# A nanobody against a Bacteroidota four-helix bundle protein

A phenylalanine on one helix of the target, a four-helix bundle protein from Bacteroidota, sat in the middle of the binding site, with an arginine and a leucine one turn away. The binder was a 113-residue nanobody (VHH). All structures and effects on binding described here came from structure prediction, and none was measured at the bench.

Target sequence (possibly one domain of the protein): MNASFRKWAAYRKGMILSNRIDDLTASFPPNERFRLTDQICRSASSVCANLAESFAKRRYPKHFIAKITDSYGENCETQMWLDKALARGYITNKQYKEHNDLADEVGRLLHFMEHNPDHYAKKSNTK

Starting nanobody: QVQLQESGGGLVQAGGSLRLSCAASGNPFALYDAGWYRQAPGKEREFVAAIIGGDFTEYADSVKGRFTISRDNAKNTVYLQMNSLKPEDTAVYYCASLLPGYWGQGTQVTVSS

The two are predicted to dock like this:
Amino acid sequence: MNASFRKWAAYRKGMILSNRIDDLTASFPPNERFRLTDQICRSASSVCANLAESFAKRRYPKHFIAKITDSYGENCETQMWLDKALARGYITNKQYKEHNDLADEVGRLLHFMEHNPDHYAKKSNTK
Amino acid sequence: QVQLQESGGGLVQAGGSLRLSCAASGNPFALYDAGWYRQAPGKEREFVAAIIGGDFTEYADSVKGRFTISRDNAKNTVYLQMNSLKPEDTAVYYCASLLPGYWGQGTQVTVSS
């Protein structure tokens, strides 16, 4: 059972954000904004998907870091789509702040993982 | 300009306790993402504890259950409560502001048996 990535704070917070993005976009008009809805939901989910993939790469710190960087990039993309949703009037300033603050928290946790790989990933040891 | 000053280090017997402090100046949010690291003689600097965003904490396996990181926002200060100290905890302890990265000058902790 591969439960340890599920205990990572970045994963837990990322899943909360992804689910809240799914709820947030449920009210978006489907035809005119389909690209935005699809893109933000995909990027938010990809944060967590890349974290899960990084778990398998823990024996190779440079590969682990690369997957964490990918998660960080997807989180930044999610924030960009939040900016666009606000600019288009699809979300209120309050909704924007709530979701963006959570995304900032996810980003801080990913940054910590990226800069402390020895805590999460060990160099390969084939003994 | 952010400056970090550690204090509270010293000599303590095994099983004892110490509380390290790290006070930041120059930016009131410097320790919002903060960590403690340590370096024993002849070893690489290693992660000890972090507090991220004010309420998330993470610990190295070797100190989990014995060390507690905390923050006092009003004093712009981060603490490391170290209990049940062991000789292998002997090291220079460094405070770090994690985003962006600033380091203190370190405080010596020596645990005698």
């Amino acid at each position: 059972m591969n439960a340890s990535f599920r205990k990572w704070a970045a994963y837990r917070k990322g899943m909360i954000l992804s689910n809240r993005i799914d709820d947030l976009t449920a009210s978006f008009p489907p035809n005119e904004r389909f690209r935005l809805t699809d893109q933000i939901c995909r990027s938010a989910s990809s944060v967590c998907a890349n974290l899960a993939e990084s778990f398998a790469k823990r024996r190779y710190p440079k590969h682990f870091i690369a997957k964490i960087t990918d998660s960080y990039g997807e989180n930044c993309e999610t924030q960009m789509w939040l900016d666009k949703a606000l600019a288009r009037g699809y979300i209120t300033n309050k909704q924007y702040k709530e979701h963006n603050d959570l995304a900032d928290e996810v980003g801080r946790l990913l940054h910590f993982m990226e800069h402390n790989p020895d805590h999460y990933a060990k160099k390969s040891n084939t003994k | 300009q952010v400056q970090l000053q550690e204090s509270g280090g010293g000599l303590v017997q095994a099983g004892g306790s110490l509380r390290l402090s790290c006070a930041a100046s120059g930016n009131p949010f410097a320790l919002y993402d903060a960590g403690w690291y340590r370096q024993a003689p002849g070893k690489e600097r290693e992660f000890v504890a972090a507090i991220i965003g004010g309420d998330f904490t993470e610990y190295a396996d070797s100190v989990k259950g014995r060390f507690t990181i905390s923050r006092d926002n009003a004093k712009n200060t981060v603490y490391l409560q170290m209990n049940s100290l062991k000789p292998e905890d002997t090291a220079v302890y460094y405070c770090a502001s994690l985003l962006p990265g600033y380091w203190g000058q370190g405080t010596q902790v020596t645990v005698s048996s």

Numbering runs sequentially along each chain and follows no antibody scheme. In the starting model, binder Phe47, Ala50, Ile52, Glu58 and Leu98 surrounded target Phe112, while binder Asp33 formed a salt bridge with target Arg108. In each round, a script made one or more substitutions in the running best.

## The CDR3 and CDR2 edges of the site

Round 1 introduced p.Leu99Arg, and the modelled interface improved. Leu99, in CDR3, had rested against target His111. Arginine kept that contact and also reached target Arg108, despite their shared positive charge. Its long side chain may have added enough packing to outweigh the repulsion. This variant became the running best.

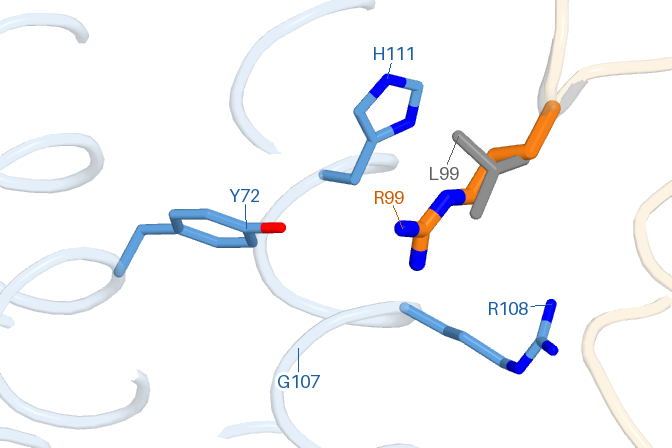
p.Leu99Arg near target Arg108 and His111, with the old side chain in gray, the new one in orange and target residues in blue. Throughout, dashed lines are the polar contacts of just the one model drawn; the description keeps to bonds found in a majority of the models.

With p.Phe56Met in round 2, predicted affinity was far lower. The CDR2 phenylalanine had lain against target Ala9 and Leu109, whereas the methionine variant could not be placed reliably on the target. In this background, a flexible chain was apparently a poor substitute for the broad, rigid ring.

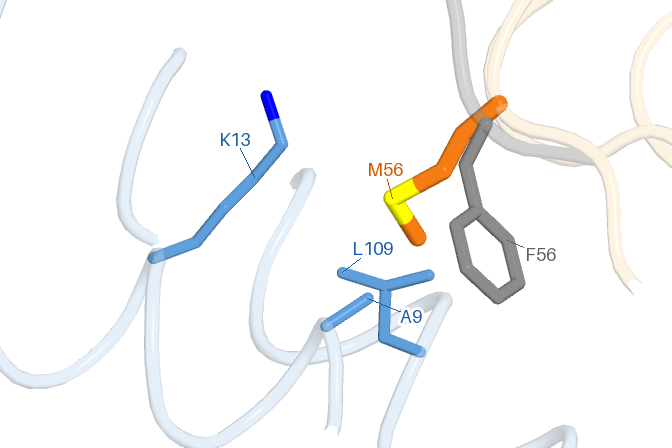
p.Phe56Met overlaid on the earlier pose, with target Ala9, Lys13 and Leu109.

Round 3 combined p.Asp33Phe/p.Ala50Lys/p.Arg99Asn, and the modelled interface deteriorated sharply, leaving no dependable binding mode. The substitutions removed the acid paired with target Arg108, put a long, charged chain where alanine had met target Phe112, and shortened the residue beside target His111. Any of these could have been responsible.

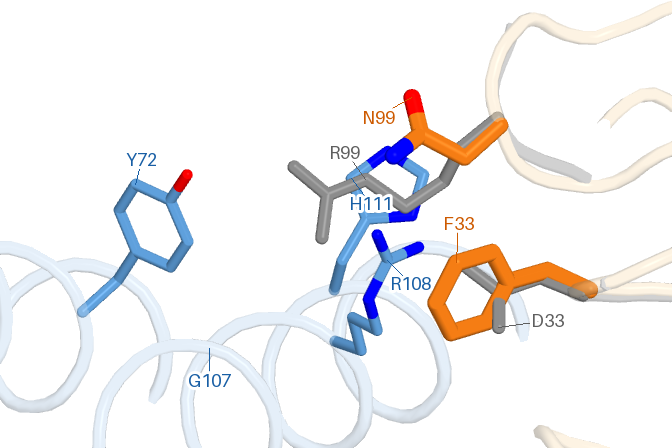
p.Arg99Asn and p.Asp33Phe overlaid on the earlier pose, near target Arg108 and His111.

## Around target Arg108 and Phe112

In round 4, p.Tyr32Arg left predicted affinity essentially unchanged. Like the CDR1 tyrosine it replaced, arginine lay against target Arg108, although it brought another positive charge close by. The aromatic ring therefore seemed dispensable when another long side chain could make the contact. The running best kept Tyr32.

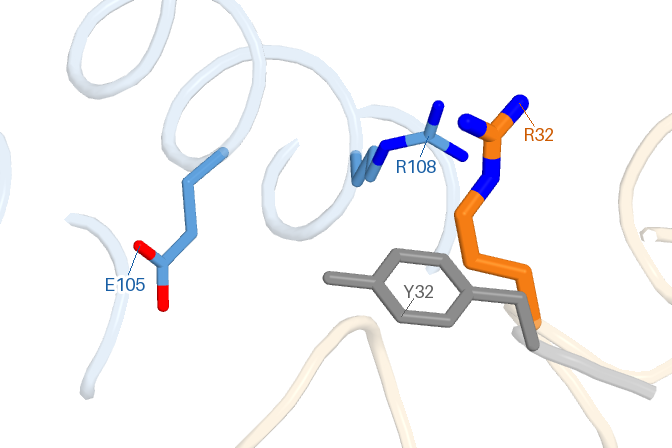
p.Tyr32Arg beside target Glu105 and Arg108.

Predicted affinity was lower for p.Tyr32Pro/p.Gly54His/p.Leu98Ile in round 5. Proline lost the tyrosine's contact with target Arg108. Gly54 in CDR2 had grazed target Glu105, and histidine found no lasting partner. Isoleucine still met target Phe112, as Leu98 had. The lost packing on Arg108 was a plausible cause, though it was not tested separately.

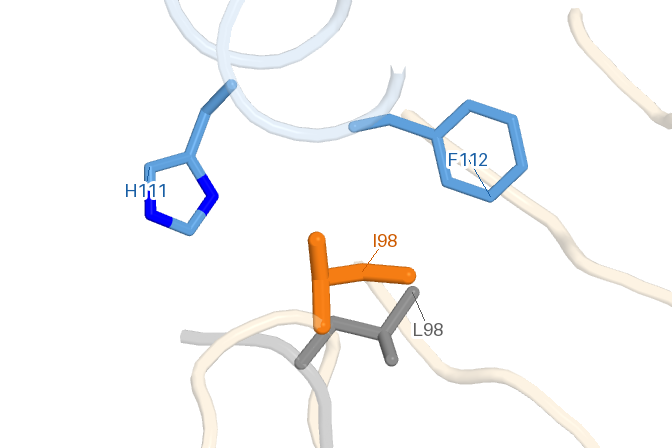
p.Leu98Ile next to target His111 and Phe112.

Round 6 made the single substitution p.Ile52Tyr, which gave a far lower predicted affinity and no trustworthy placement. Ile52 in CDR2 had nestled among target Arg108, Leu109 and Phe112, at the heart of the site. That space probably suited a compact aliphatic side chain and could not take a longer ring with a polar tip.

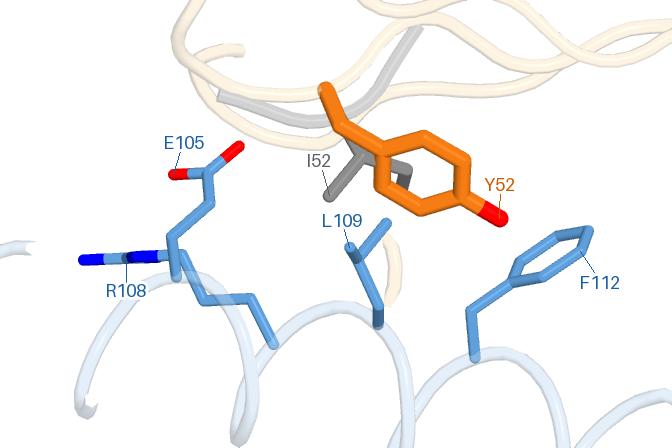
p.Ile52Tyr overlaid on the earlier pose, among target Arg108, Leu109 and Phe112.

The modelled interface deteriorated badly with p.Asp33Ser/p.Phe56Ser/p.Tyr59Phe in round 7, and the binder's position became uncertain. The small, neutral serines could supply neither the charge that had paired with target Arg108 nor the greasy surface that had covered target Ala9 and Leu109. Tyr59 in CDR2 had only brushed target His119, so the loss of its hydroxyl seemed a less likely cause.

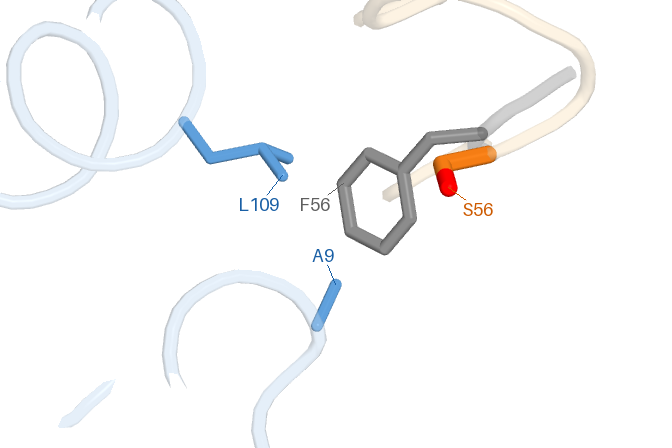
p.Phe56Ser beside target Ala9 and Leu109.

Round 8 brought p.Tyr32Asp/p.Ala50Val/p.Tyr59His, and predicted affinity was much lower. Aspartate hardly reached target Arg108, despite its opposite charge. Valine kept the contact with target Phe112, and histidine remained at the fringe of target His119. Elsewhere, binder Arg99 lost its hold on target His111. The bulkier valine may have shifted the binder, but the shortened residue 32 could also have contributed.

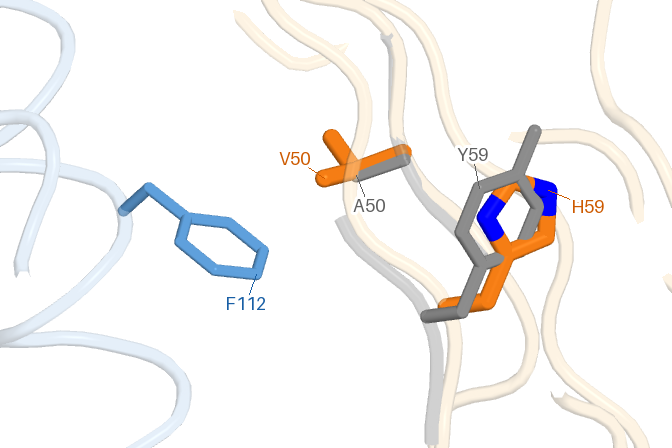
p.Ala50Val and p.Tyr59His, shown with target Phe112.

For p.Tyr32Trp/p.Asp33Glu/p.Ala50Gly in round 9, the modelled interface deteriorated severely and no convincing complex emerged. Tryptophan enlarged the ring beside target Arg108, glutamate lengthened the salt-bridging side chain, and glycine removed the methyl group facing target Phe112. Keeping a negative charge at position 33 was not enough in this combination, perhaps because the fit also depended on side-chain size.

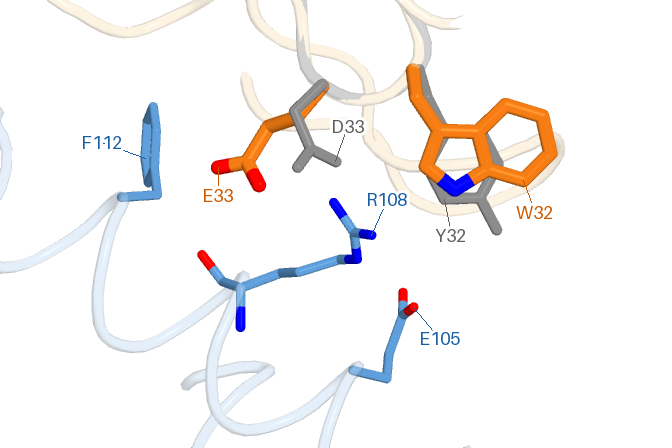
p.Tyr32Trp and p.Asp33Glu overlaid on the earlier pose, near target Glu105, Arg108 and Phe112.

## The CDR2 turn and the charged residues nearby

Round 10 tested p.Gly53Ser, and predicted affinity stayed about level. Glycine had skimmed target Glu105, and serine lightly touched both Glu105 and Arg108. Binder Phe56 gained contact with target Lys13, while binder Glu58 stopped packing against target His119. These small shifts may have cancelled out, and the serine was not carried forward.

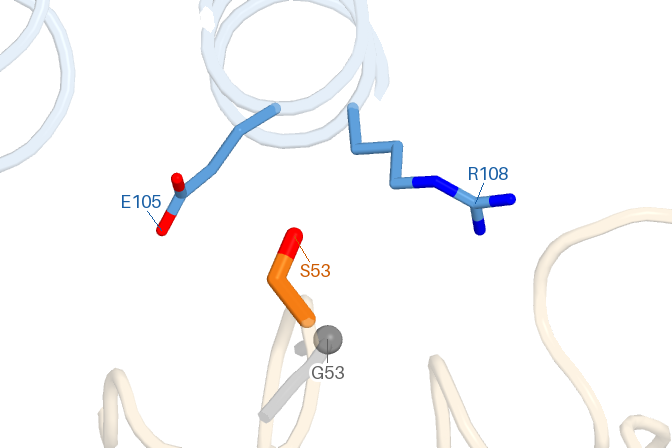
p.Gly53Ser near target Glu105 and Arg108.

In round 11, p.Ala50Leu/p.Asp55Asn/p.Phe56Leu gave a far lower predicted affinity, with no reliable docking. Binder Asp55 had formed a salt bridge with target Lys13 while sitting near the like-charged Glu105, so a neutral asparagine would remove both an attraction and a repulsion. The leucines added bulk against target Phe112 and took away the ring on target Leu109. Their separate effects could not be resolved.

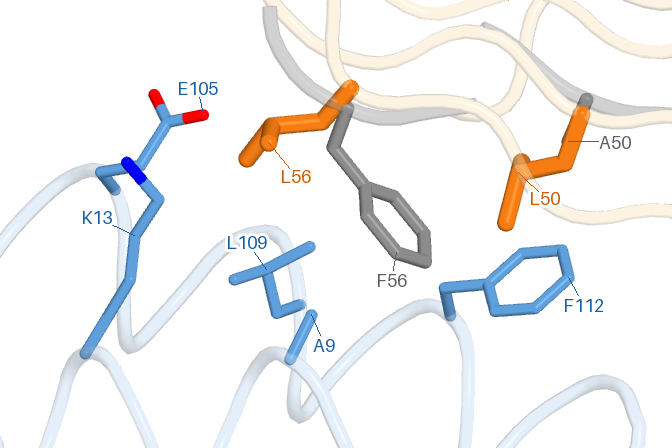
p.Phe56Leu and p.Ala50Leu overlaid on the earlier pose, with target Ala9, Leu109 and Phe112.

The combination p.Gly53Glu/p.Gly54Ala/p.Phe56Leu in round 12 made the modelled interface deteriorate greatly, and its geometry was left in doubt. Both glycines had lain just within reach of target Glu105. A glutamate there might have been repelled, and replacing both glycines might have strained the turn. The variant also lacked the Phe56 ring that had covered target Ala9 and Leu109.

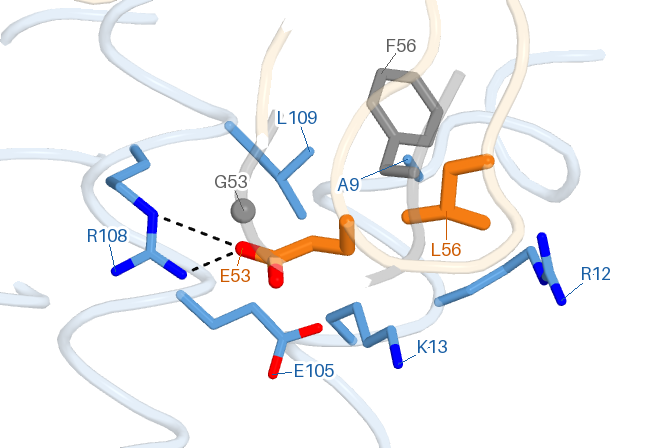
p.Phe56Leu and p.Gly53Glu near target Lys13, Glu105, Arg108 and Leu109.

Round 13 applied p.Asp33Arg/p.Asp55Ala/p.Arg99Ser. Predicted affinity was far lower, and the binder had no well-defined position. The acids that had paired with target Arg108 and Lys13 were both gone, and position 33 now carried the same charge as its former partner. Serine also offered much less surface to target His111.

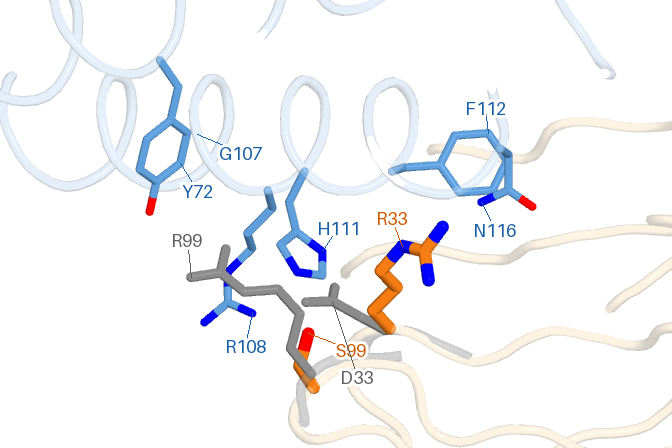
p.Arg99Ser and p.Asp33Arg overlaid on the earlier pose, near target Arg108, His111 and Phe112.

## CDR3 and the outer strand of CDR2

With p.Pro100Tyr in round 14, the modelled interface deteriorated drastically and no credible pose was found. Pro100 had made no persistent contact with the target, so the contacts did not explain this result. Proline restricts the backbone, and it may have held the short CDR3 in a shape that presented Leu98 and Arg99.

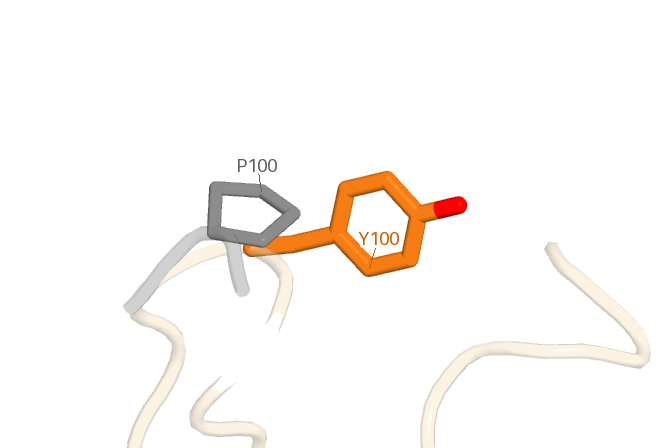
p.Pro100Tyr overlaid on the earlier pose, with no target residue close enough to be drawn.

Predicted affinity was much lower for p.Tyr59His/p.Leu98Phe/p.Arg99Ile in round 15, where the complex was again poorly defined. Phenylalanine may have crowded target Phe112, which Leu98 had fitted against, and the branched isoleucine lacked arginine's reach along target Arg108 and His111. Position 59 had been only marginally involved with target His119. None of these substitutions was tested alone.

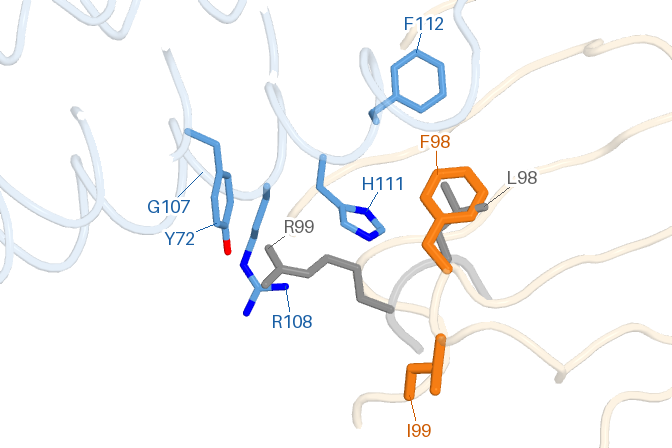
p.Arg99Ile and p.Leu98Phe overlaid on the earlier pose, near target Arg108, His111 and Phe112.

Round 16 joined p.Asp33Ser/p.Asp55Glu/p.Arg99Tyr, and the modelled interface deteriorated steeply, with no secure placement. Glutamate preserved the charge facing target Lys13, but serine gave up the salt bridge to target Arg108, and tyrosine put a stiff ring beside target His111. The result matched those of the other variants lacking Asp33, although all carried further substitutions.

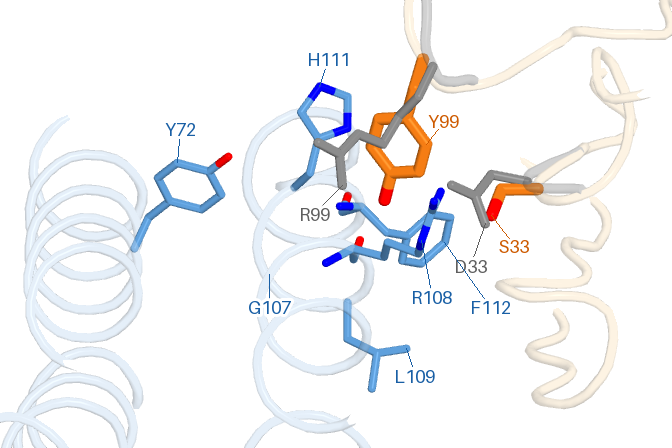
p.Arg99Tyr and p.Asp33Ser overlaid on the earlier pose, near target Arg108, His111 and Phe112.

Round 17 examined p.Phe56Leu by itself, and predicted affinity was far lower, without a dependable pose. Leucine was hydrophobic but perhaps too short to replace the ring against target Ala9 and Leu109. This substitution could by itself have accounted for the losses in rounds 11 and 12, so those rounds said little about their other substitutions.

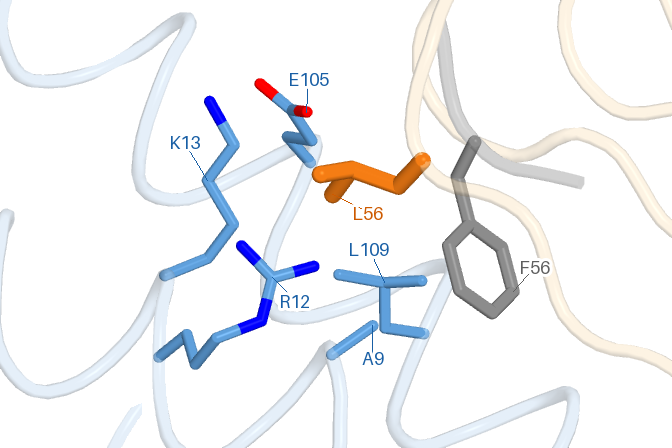
p.Phe56Leu near target Ala9, Lys13 and Leu109.

In round 18, with p.Gly54Lys/p.Phe56Met/p.Glu58Ile, the modelled interface improved. Lysine made no stable contact, where glycine had grazed target Glu105. Methionine kept the contact with target Leu109 and lay against Lys13 and Glu105 in place of Ala9. Isoleucine gave up glutamate's hydrogen bond to target His119 but still packed against that residue and Phe112.

Since p.Phe56Met alone had sharply lowered predicted affinity, its effect evidently depended on one or both accompanying substitutions. A nonpolar residue at 58 may have suited the target's rings better than an acid did, and Lys54 made the loop less negative near target Glu105. Neither explanation was isolated, and all three substitutions entered the running best.

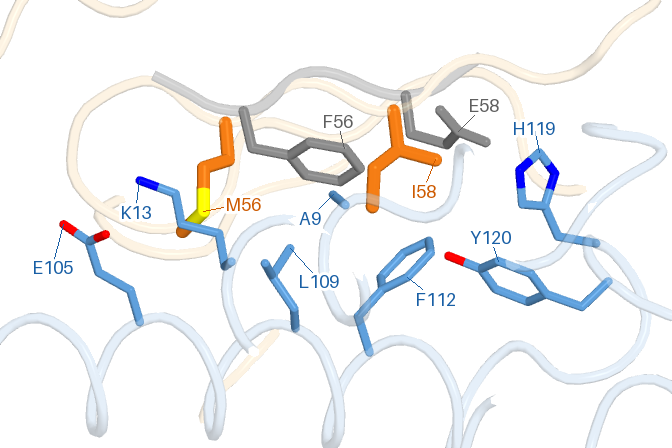
p.Glu58Ile and p.Phe56Met with target Lys13, Glu105, Leu109, Phe112 and His119.

Round 19 added p.Ala50Asp/p.Leu98Ser/p.Arg99Tyr to that design, and predicted affinity was far lower, with the binding mode unresolved. Ala50 and Leu98 had both offered nonpolar surfaces to target Phe112, so a charge and a small polar group were probably poor partners for its ring. Tyrosine also replaced the arginine resting on target His111.

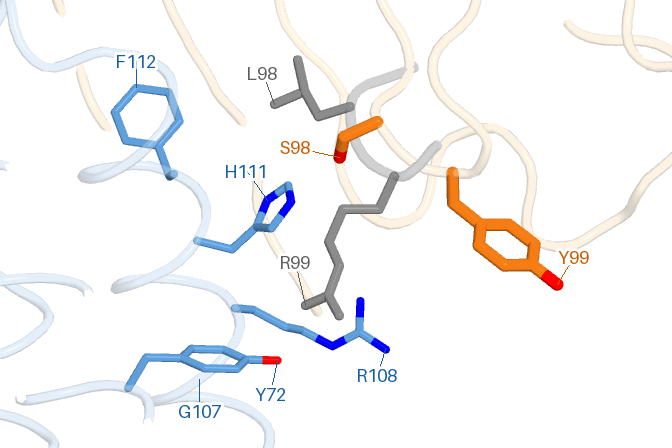
p.Arg99Tyr and p.Leu98Ser overlaid on the earlier pose, near target Arg108, His111 and Phe112.

## The resulting complex

The best design overall came from round 18 and carried p.Gly54Lys/p.Phe56Met/p.Glu58Ile/p.Leu99Arg. Its predicted affinity was far higher than that of the starting nanobody, although confidence in the modelled interface was only moderate. In its framework, Tyr37 retained a hydrogen bond to target Asn116, and Asp61 made one to the backbone of target Met1.

Final nanobody: QVQLQESGGGLVQAGGSLRLSCAASGNPFALYDAGWYRQAPGKEREFVAAIIGKDMTIYADSVKGRFTISRDNAKNTVYLQMNSLKPEDTAVYYCASLRPGYWGQGTQVTVSS

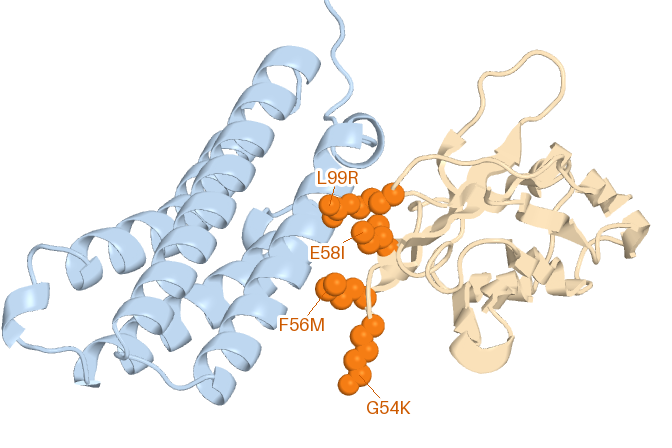
The final complex, with the target in pale blue, the binder in pale orange and side chains that differ from the start as orange spheres.

## What the target wanted from a binder

The predictions favored a close-fitting nonpolar collar around target Phe112, formed by binder Phe47, a small Ala50, compact Ile52 and Ile58, and Leu98. At target Arg108 they favored Asp33 for the salt bridge and a long side chain at 32, either tyrosine or arginine. Arginine was preferred to leucine at 99, beside target His111. Over target Leu109, position 56 was best served by phenylalanine in the original loop, or by methionine when Lys54 and Ile58 came with it.

The clearest things to avoid, each shown by a single substitution, were tyrosine at 52, tyrosine in place of Pro100, and leucine or methionine at 56 in an otherwise unchanged CDR2. The predictions also disfavored variants that replaced Asp33 or Ala50, shortened residue 32, or put a polar or aromatic residue at 98, though that evidence came only from combined substitutions.